# Editing a nanobody against an Actinomycetes response regulator

Target, a two-component system response regulator from Actinomycetes: MEAVSRRAAARATPPPTVVEIGDVRIDIQARQVHAGDELIPLTSKEFDVLAVLAVRHGAAVSRQQLMDEVWGDAYLAISRSLDVHVAQLRAKLRRPGLLTTIRNFGYRLGG

Starting nanobody, numbered sequentially along the chain: QVQLVESGGGSVQAGGSLRLSCAASGVIDSIKFMGWFRQAPGKQREFVAAIFVSDGGTYYADSVKGRFTITRDNAKNTMYLQMDSLKPEDTAVYYCNAEAEDEYPDDGSYWGQGTQVTVSS

Modelled complex:
Amino acid sequence: MEAVSRRAAARATPPPTVVEIGDVRIDIQARQVHAGDELIPLTSKEFDVLAVLAVRHGAAVSRQQLMDEVWGDAYLAISRSLDVHVAQLRAKLRRPGLLTTIRNFGYRLGG
Amino acid sequence: QVQLVESGGGSVQAGGSLRLSCAASGVIDSIKFMGWFRQAPGKQREFVAAIFVSDGGTYYADSVKGRFTITRDNAKNTMYLQMDSLKPEDTAVYYCNAEAEDEYPDDGSYWGQGTQVTVSS
Repeated sequence: MEAVSRRAAARATPPPTVVEIGDVRIDIQARQVHAGDELIPLTSKEFDVLAVLAVRHGAAVSRQQLMDEVWGDAYLAISRSLDVHVAQLRAKLRRPGLLTTIRNFGYRLGG
Repeated sequence: QVQLVESGGGSVQAGGSLRLSCAASGVIDSIKFMGWFRQAPGKQREFVAAIFVSDGGTYYADSVKGRFTITRDNAKNTMYLQMDSLKPEDTAVYYCNAEAEDEYPDDGSYWGQGTQVTVSS
């Protein structure tokens, strides 16, 4: 029972999502990001923001969707936290053009 | 484009104060917030403080809350960081940052050249 359940769970686990944009590699399951050969340490919230964008790379993601998925829907005042986290991601990843601001809407990873 | 020029860095003993300035020029009507980041040798550039253009709201990193104050003079398009109760761990190059809402040829993130702050014990 347990051995069969463990194997079944492993096979039913969706494949790990790894998103690559240029030399930036985002491993959603491992919660790791590399820029080139360098592992970039992120806070949990920084990674959550990056992951929401990475699953939808190439598409604009609204501020509301980002805030809902990363911080939940309880507090619209956290909009400043989103913008600061994106600025922090830009500062840590040092890849101009990787994170794009979409005026009056949200953000996009890649392009 | 937005151009940012920092000033006010220097050396101070622990417990002292410094005030940084950042003047913004160019296409500044799209700026959402201005802020400060810092980078110590061998470390990642990290957020320090931000001030939002629309309502003057501020946001601080936990490590500086209560010691640093960010303000903005809208008429001069100049942002200030008052740094009090400085500690040796505040030693870093401080970068002025502006984040724009518009998608220009750049990614909407603008940086100054940096100003050195050194806090000795």

All structures and outcomes here were computed, and none came from a binding measurement.

Variant 1. The edits were K32R in CDR1, D55E and G57E in CDR2, and A100S in CDR3. K32 had formed a salt bridge with target D83 while lying near target R63, and D55 had paired with target R80. G57 and A100 had only grazed target R80 and T101, respectively. Predicted binding was about the same, so the starting design remained the parent sequence. R32 and E55 kept the salt bridges, and E57 added one to target R80. That gain may have been offset, since R32 lay near the like charges of target R63 and R80, and binder E103 lost its bridge to target R108.

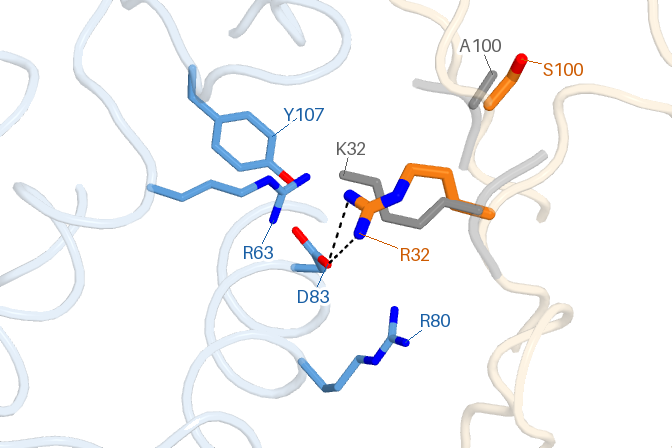
K32R and A100S, with old side chains in gray, new ones in orange, and target R63, R80, D83 and Y107 in blue. Here and below, any dashes link polar atoms that lie close in one sampled model; some don't hold up in repeat predictions, and the text doesn't count them.

Variant 2. K32F alone replaced the lysine that paired with target D83 near target R63. The variant was predicted to bind better and became the parent sequence. F32 packed against target D83, and binder F33 gained contacts with target V84 and A87. Removing a positive charge beside an arginine, while keeping a large side chain, probably outweighed the lost salt bridge.

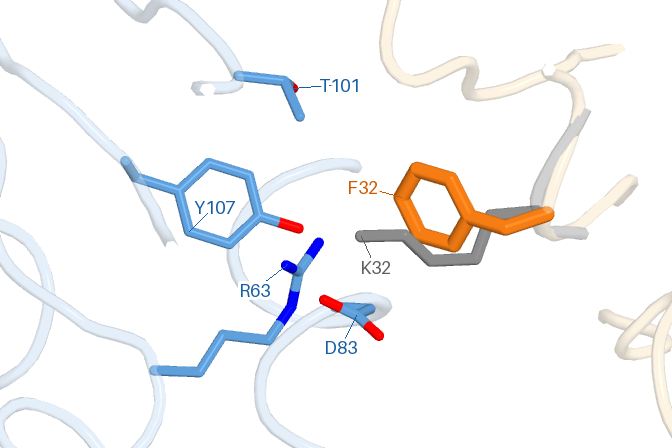
K32F beside target R63, D83, T101 and Y107.

Variant 3. E99D and E101Q changed two CDR3 glutamates. E99 had rested on target A87 and formed a salt bridge with target R90, while E101 had hydrogen-bonded to target R103 and N104. Predicted binding was much weaker, and the edits were dropped. No reliable pose emerged. A shorter aspartate might reach the arginine poorly, and glutamine removed a negative charge near another, but neither edit was isolated.

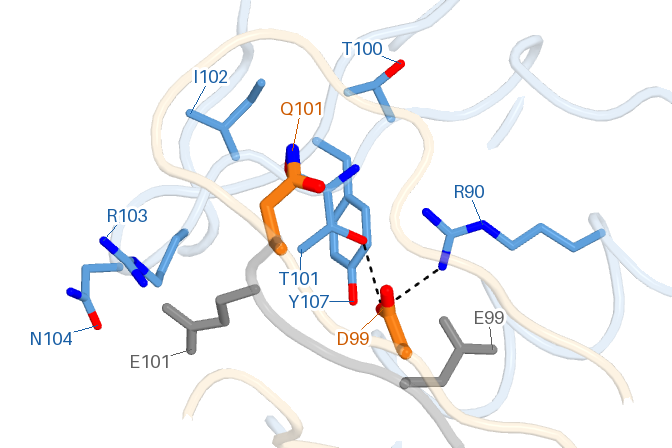
E99D and E101Q with target R90, R103, N104 and their neighbours.

Variant 4. F32V put a small, branched side chain in place of the ring lying against target D83. This variant was predicted to bind far worse and was discarded. Its placement on the target was uncertain. Since valine is also uncharged, losing the positive charge was apparently not enough, and the position probably needed length or bulk.

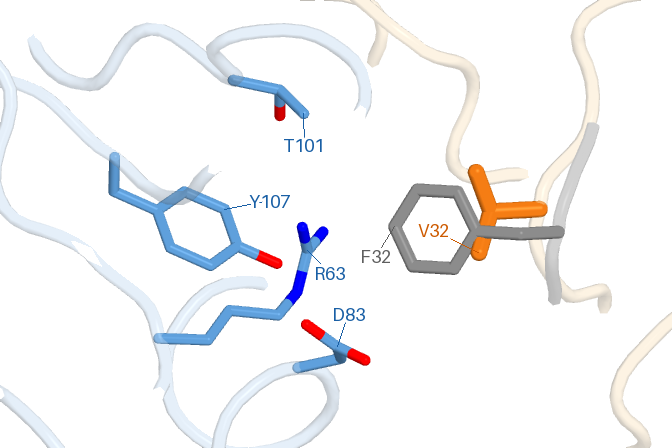
F32V near target R63, D83, T101 and Y107.

Variant 5. G57Q came with E101S, D107V and S109W in CDR3. G57 had skimmed target R80, E101 had bonded to target R103 and N104, D107 had bonded to target R90 and G97, and S109 had leaned on target R90. Predicted binding became much weaker, leaving the parent sequence unchanged. The complex could not be modelled confidently. Lost acidic groups or crowding by tryptophan were possible causes.

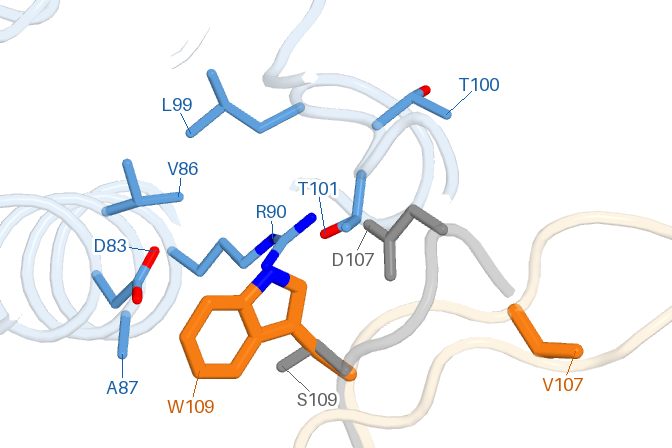
D107V and S109W overlaid on the earlier pose, with target residues including A87, R90 and T101.

Variant 6. F32R, F52Y, D55E and S109D spanned all three CDRs. F32 had touched target D83, F52 target R80 and D83, and S109 target R90, while D55 had paired with target R80. The combination was predicted to bind much worse and was not kept. It gave no dependable pose. Restoring a positive charge near target R63 may have contributed, although R32 and E55 had been tolerated in variant 1.

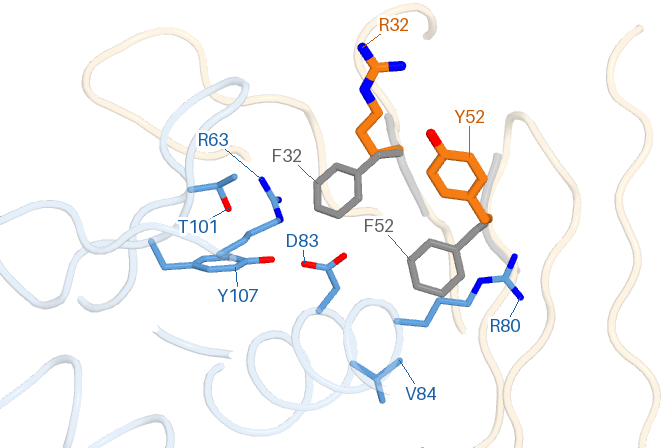
F52Y and F32R overlaid on the earlier pose, near target R63, R80, D83 and V84.

Variant 7. E101Y and E107's introduction, D107E, both altered CDR3. E101 had hydrogen-bonded to target R103 and N104, and D107 to target R90 and G97. Predicted binding was stronger, and both edits entered the parent sequence. Y101 lay against target R103, E107 touched target P96, and binder D102 gained a backbone-to-backbone hydrogen bond with target T101. An aromatic ring can pack well on arginine, but the gain could have come from either edit.

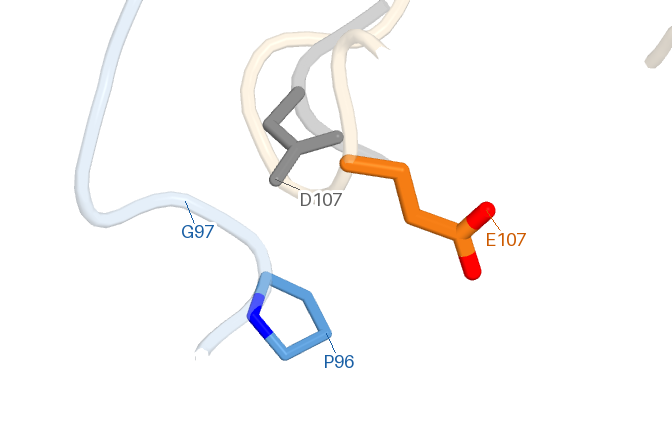
D107E near target P96 and G97, with the old binder overlaid on the new pose.

Variant 8. F33P and F52W were combined with G108R and S109R in CDR3. F33 had covered target D83, V84 and A87, F52 had met target R80 and D83, and the other two had only brushed target R90. With far weaker predicted binding, the variant was set aside. Its contacts could not be assigned reliably. Proline may have distorted CDR1, tryptophan may have crowded the target helix, or the arginines may have repelled target R90.

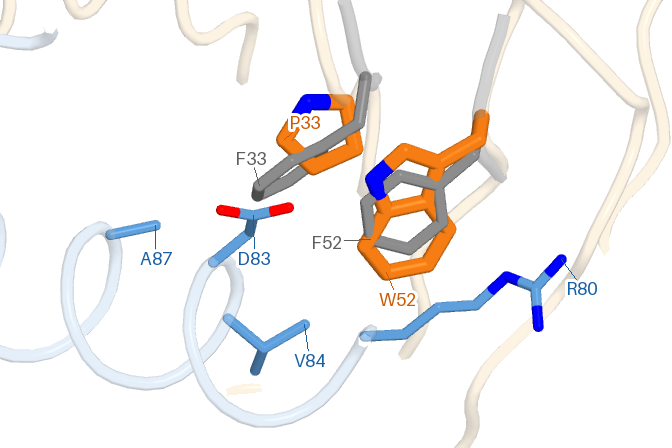
F52W and F33P overlaid on the earlier pose, beside target R80, D83, V84 and A87.

Variant 9. F32V was paired with E99Q. In the parent sequence, F32 touched target D83 and T101, and E99 contacted target A87 and R90. The pair was predicted to bind much worse and was dropped. No convincing pose was found. F32V had already been damaging alone, so any cost of neutralizing the E99 salt bridge remained unresolved.

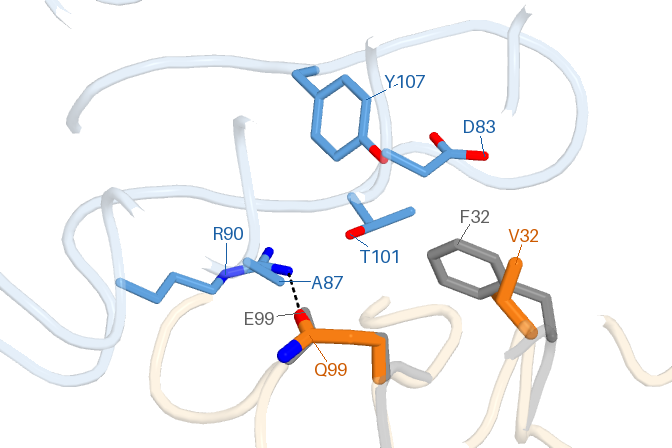
E99Q and F32V with target D83, A87, R90, T101 and Y107.

Variant 10. Y59E in CDR2 and Y101D in CDR3 exchanged two tyrosines for acids. Y59 had hydrogen-bonded to target S81 and touched target V84, and Y101 had rested on target R103. Stronger predicted binding made this the parent sequence. E59 packed against target R80 and V84, and D101 stayed against target R103. Both acids thus sat by arginines, suggesting a better charge match, although neither formed a modelled salt bridge.

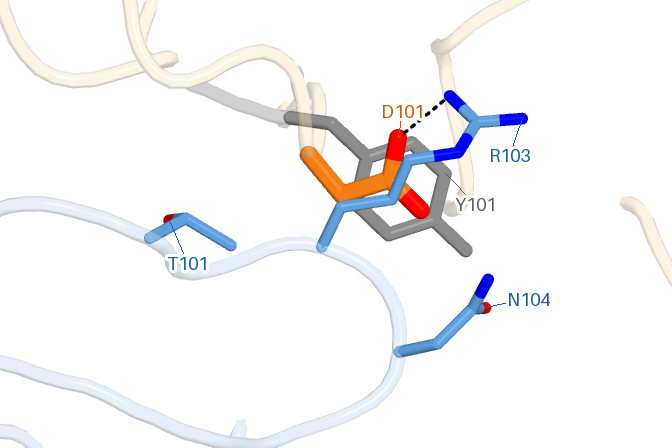
Y101D beside target T101, R103 and N104.

Variant 11. E107D shortened the CDR3 acid that touched target P96. Predicted binding was essentially unchanged, and the parent sequence kept E107. D107 made no consistent target contact, which suggested that touching the proline had contributed little.

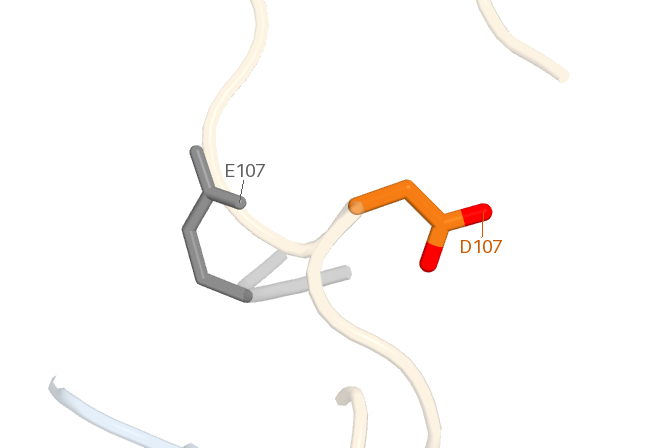
E107D with the old binder overlaid on the new pose and no target residue close enough to draw.

Variant 12. I28T and S30G in CDR1 accompanied E59Y and E107D. Neither CDR1 residue had made steady target contact, while E59 had touched target R80 and V84, and E107 target P96. The variant was predicted to bind far worse and was not carried forward. Y59 contacted only target V84, yet D107 gained hydrogen bonds to target R90, G97 and T101 and a salt bridge to that arginine. The contacts did not explain so large a drop. Losing the acid at 59, or loosening CDR1 with glycine, may have mattered.

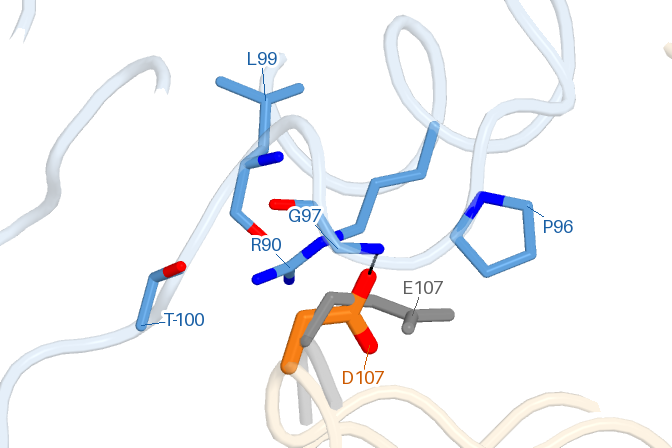
E107D among target R90, P96, G97, L99 and T100.

Variant 13. G57F joined D101S, D102Y and E103L, which replaced three consecutive CDR3 acids. D101 had packed against target R103, and the other three residues had made only glancing contact around target R80, T100 and T101. Predicted binding was much weaker, so the parent sequence stood. The pose was uncertain, but removing so much negative charge probably suited this arginine-rich surface poorly.

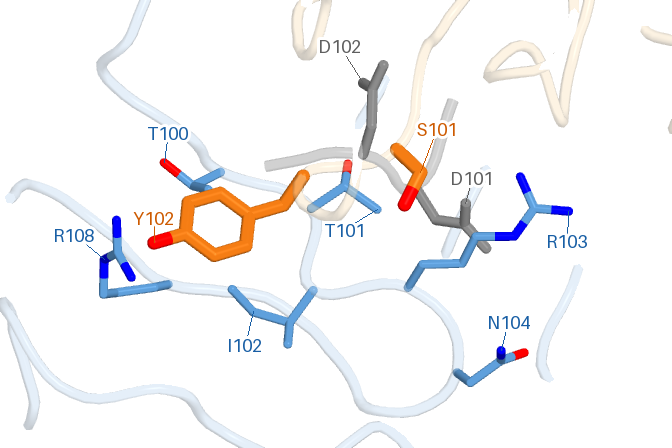
D101S and D102Y with target T100 through N104 and R108.

Variant 14. F32P replaced the ring against target D83 and T101, and G57D replaced the glycine at the edge of target R80. This pair was predicted to bind much worse and was discarded. P32 had no steady target contact, and D57 scarcely reached target R80. Binder framework residues R45 and F47 also lost their backbone hydrogen bonds to target Q88. Proline may have both removed packing and shifted how the nanobody sat.

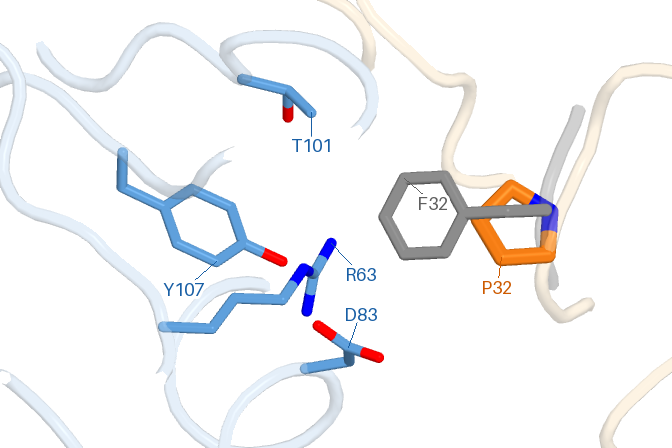
F32P near target R63, D83, T101 and Y107.

Variant 15. The edits were I28T and F33M in CDR1, and D106Y and E107D in CDR3. I28 had lacked steady target contact, F33 had covered target D83, V84 and A87, D106 had grazed target G97 and T100, and E107 had touched target P96. Predicted binding was stronger, and all four edits passed into the parent sequence. M33 kept contact with target D83 and V84, T28 still lacked a steady partner, and Y106 only brushed target T100. D107 hydrogen-bonded to target R90, G97 and T101, possibly anchoring CDR3, although E107D alone had made little difference in variant 11.

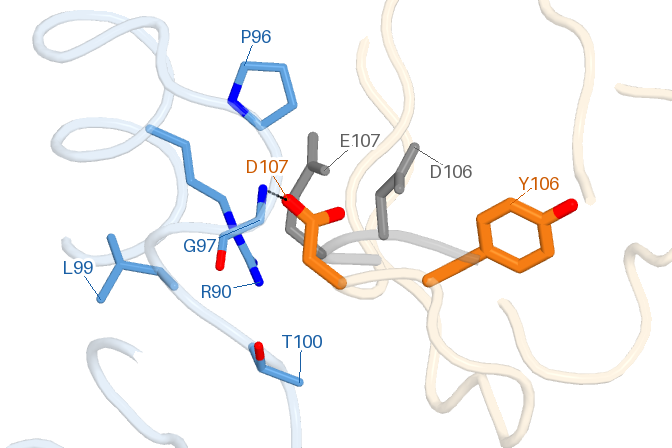
E107D and D106Y with target R90, P96, G97, L99 and T100.

Variant 16. D101L and D102L made two CDR3 acids hydrophobic. D101 had packed against target R103 and made a backbone hydrogen bond to it, while D102 had lightly touched target T101 and R103. The variant was predicted to bind far worse, and neither edit was kept. No trustworthy pose resulted. As in variant 13, loss of negative charge near target R103 was a plausible reason.

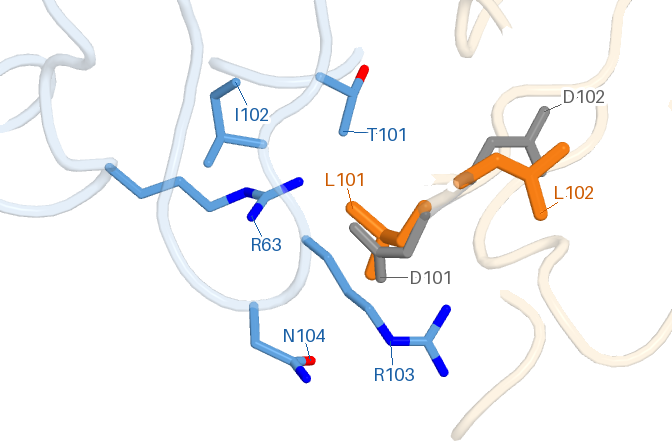
D101L and D102L overlaid on the earlier pose, near target R63 and T101 through N104.

Variant 15 was the best design, with a confidently modelled interface and far stronger predicted binding than the start. Its net edits were I28T, K32F, F33M, Y59E, E101D and D106Y, position 107 having returned to aspartate.

Final sequence: QVQLVESGGGSVQAGGSLRLSCAASGVTDSIFMMGWFRQAPGKQREFVAAIFVSDGGTEYADSVKGRFTITRDNAKNTMYLQMDSLKPEDTAVYYCNAEADDEYPYDGSYWGQGTQVTVSS

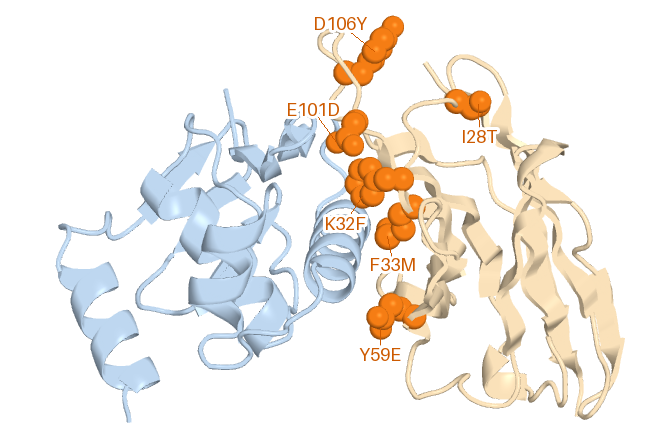
The final complex, with the target in pale blue, the binder in pale orange, and side chains that differ from the start as orange spheres.

The predictions favored aromatic and other nonpolar side chains along the target helix from R80 to A91, supplied by binder F32, M33 and F52 and by framework F37, F47 and W111. The backbones of binder R45 and F47 hydrogen-bonded to target Q88. Position 32 gave the clearest evidence: phenylalanine was preferred to lysine and strongly preferred to valine. Position 33 accepted phenylalanine or methionine.

Around that core, the predictions favored acids facing the target's arginines: binder D55 and E59 at target R80, binder E99 at target R90, and binder D101 and E103 at target R103. Binder position 101 also accepted tyrosine, and 107 took either acid. The changes to avoid, inferred mostly from combined edits, were valine at 32, proline at 32 or 33, shortening or neutralizing E99, adding positive charge near target R63 or R90, and stripping several acids from CDR3 at once.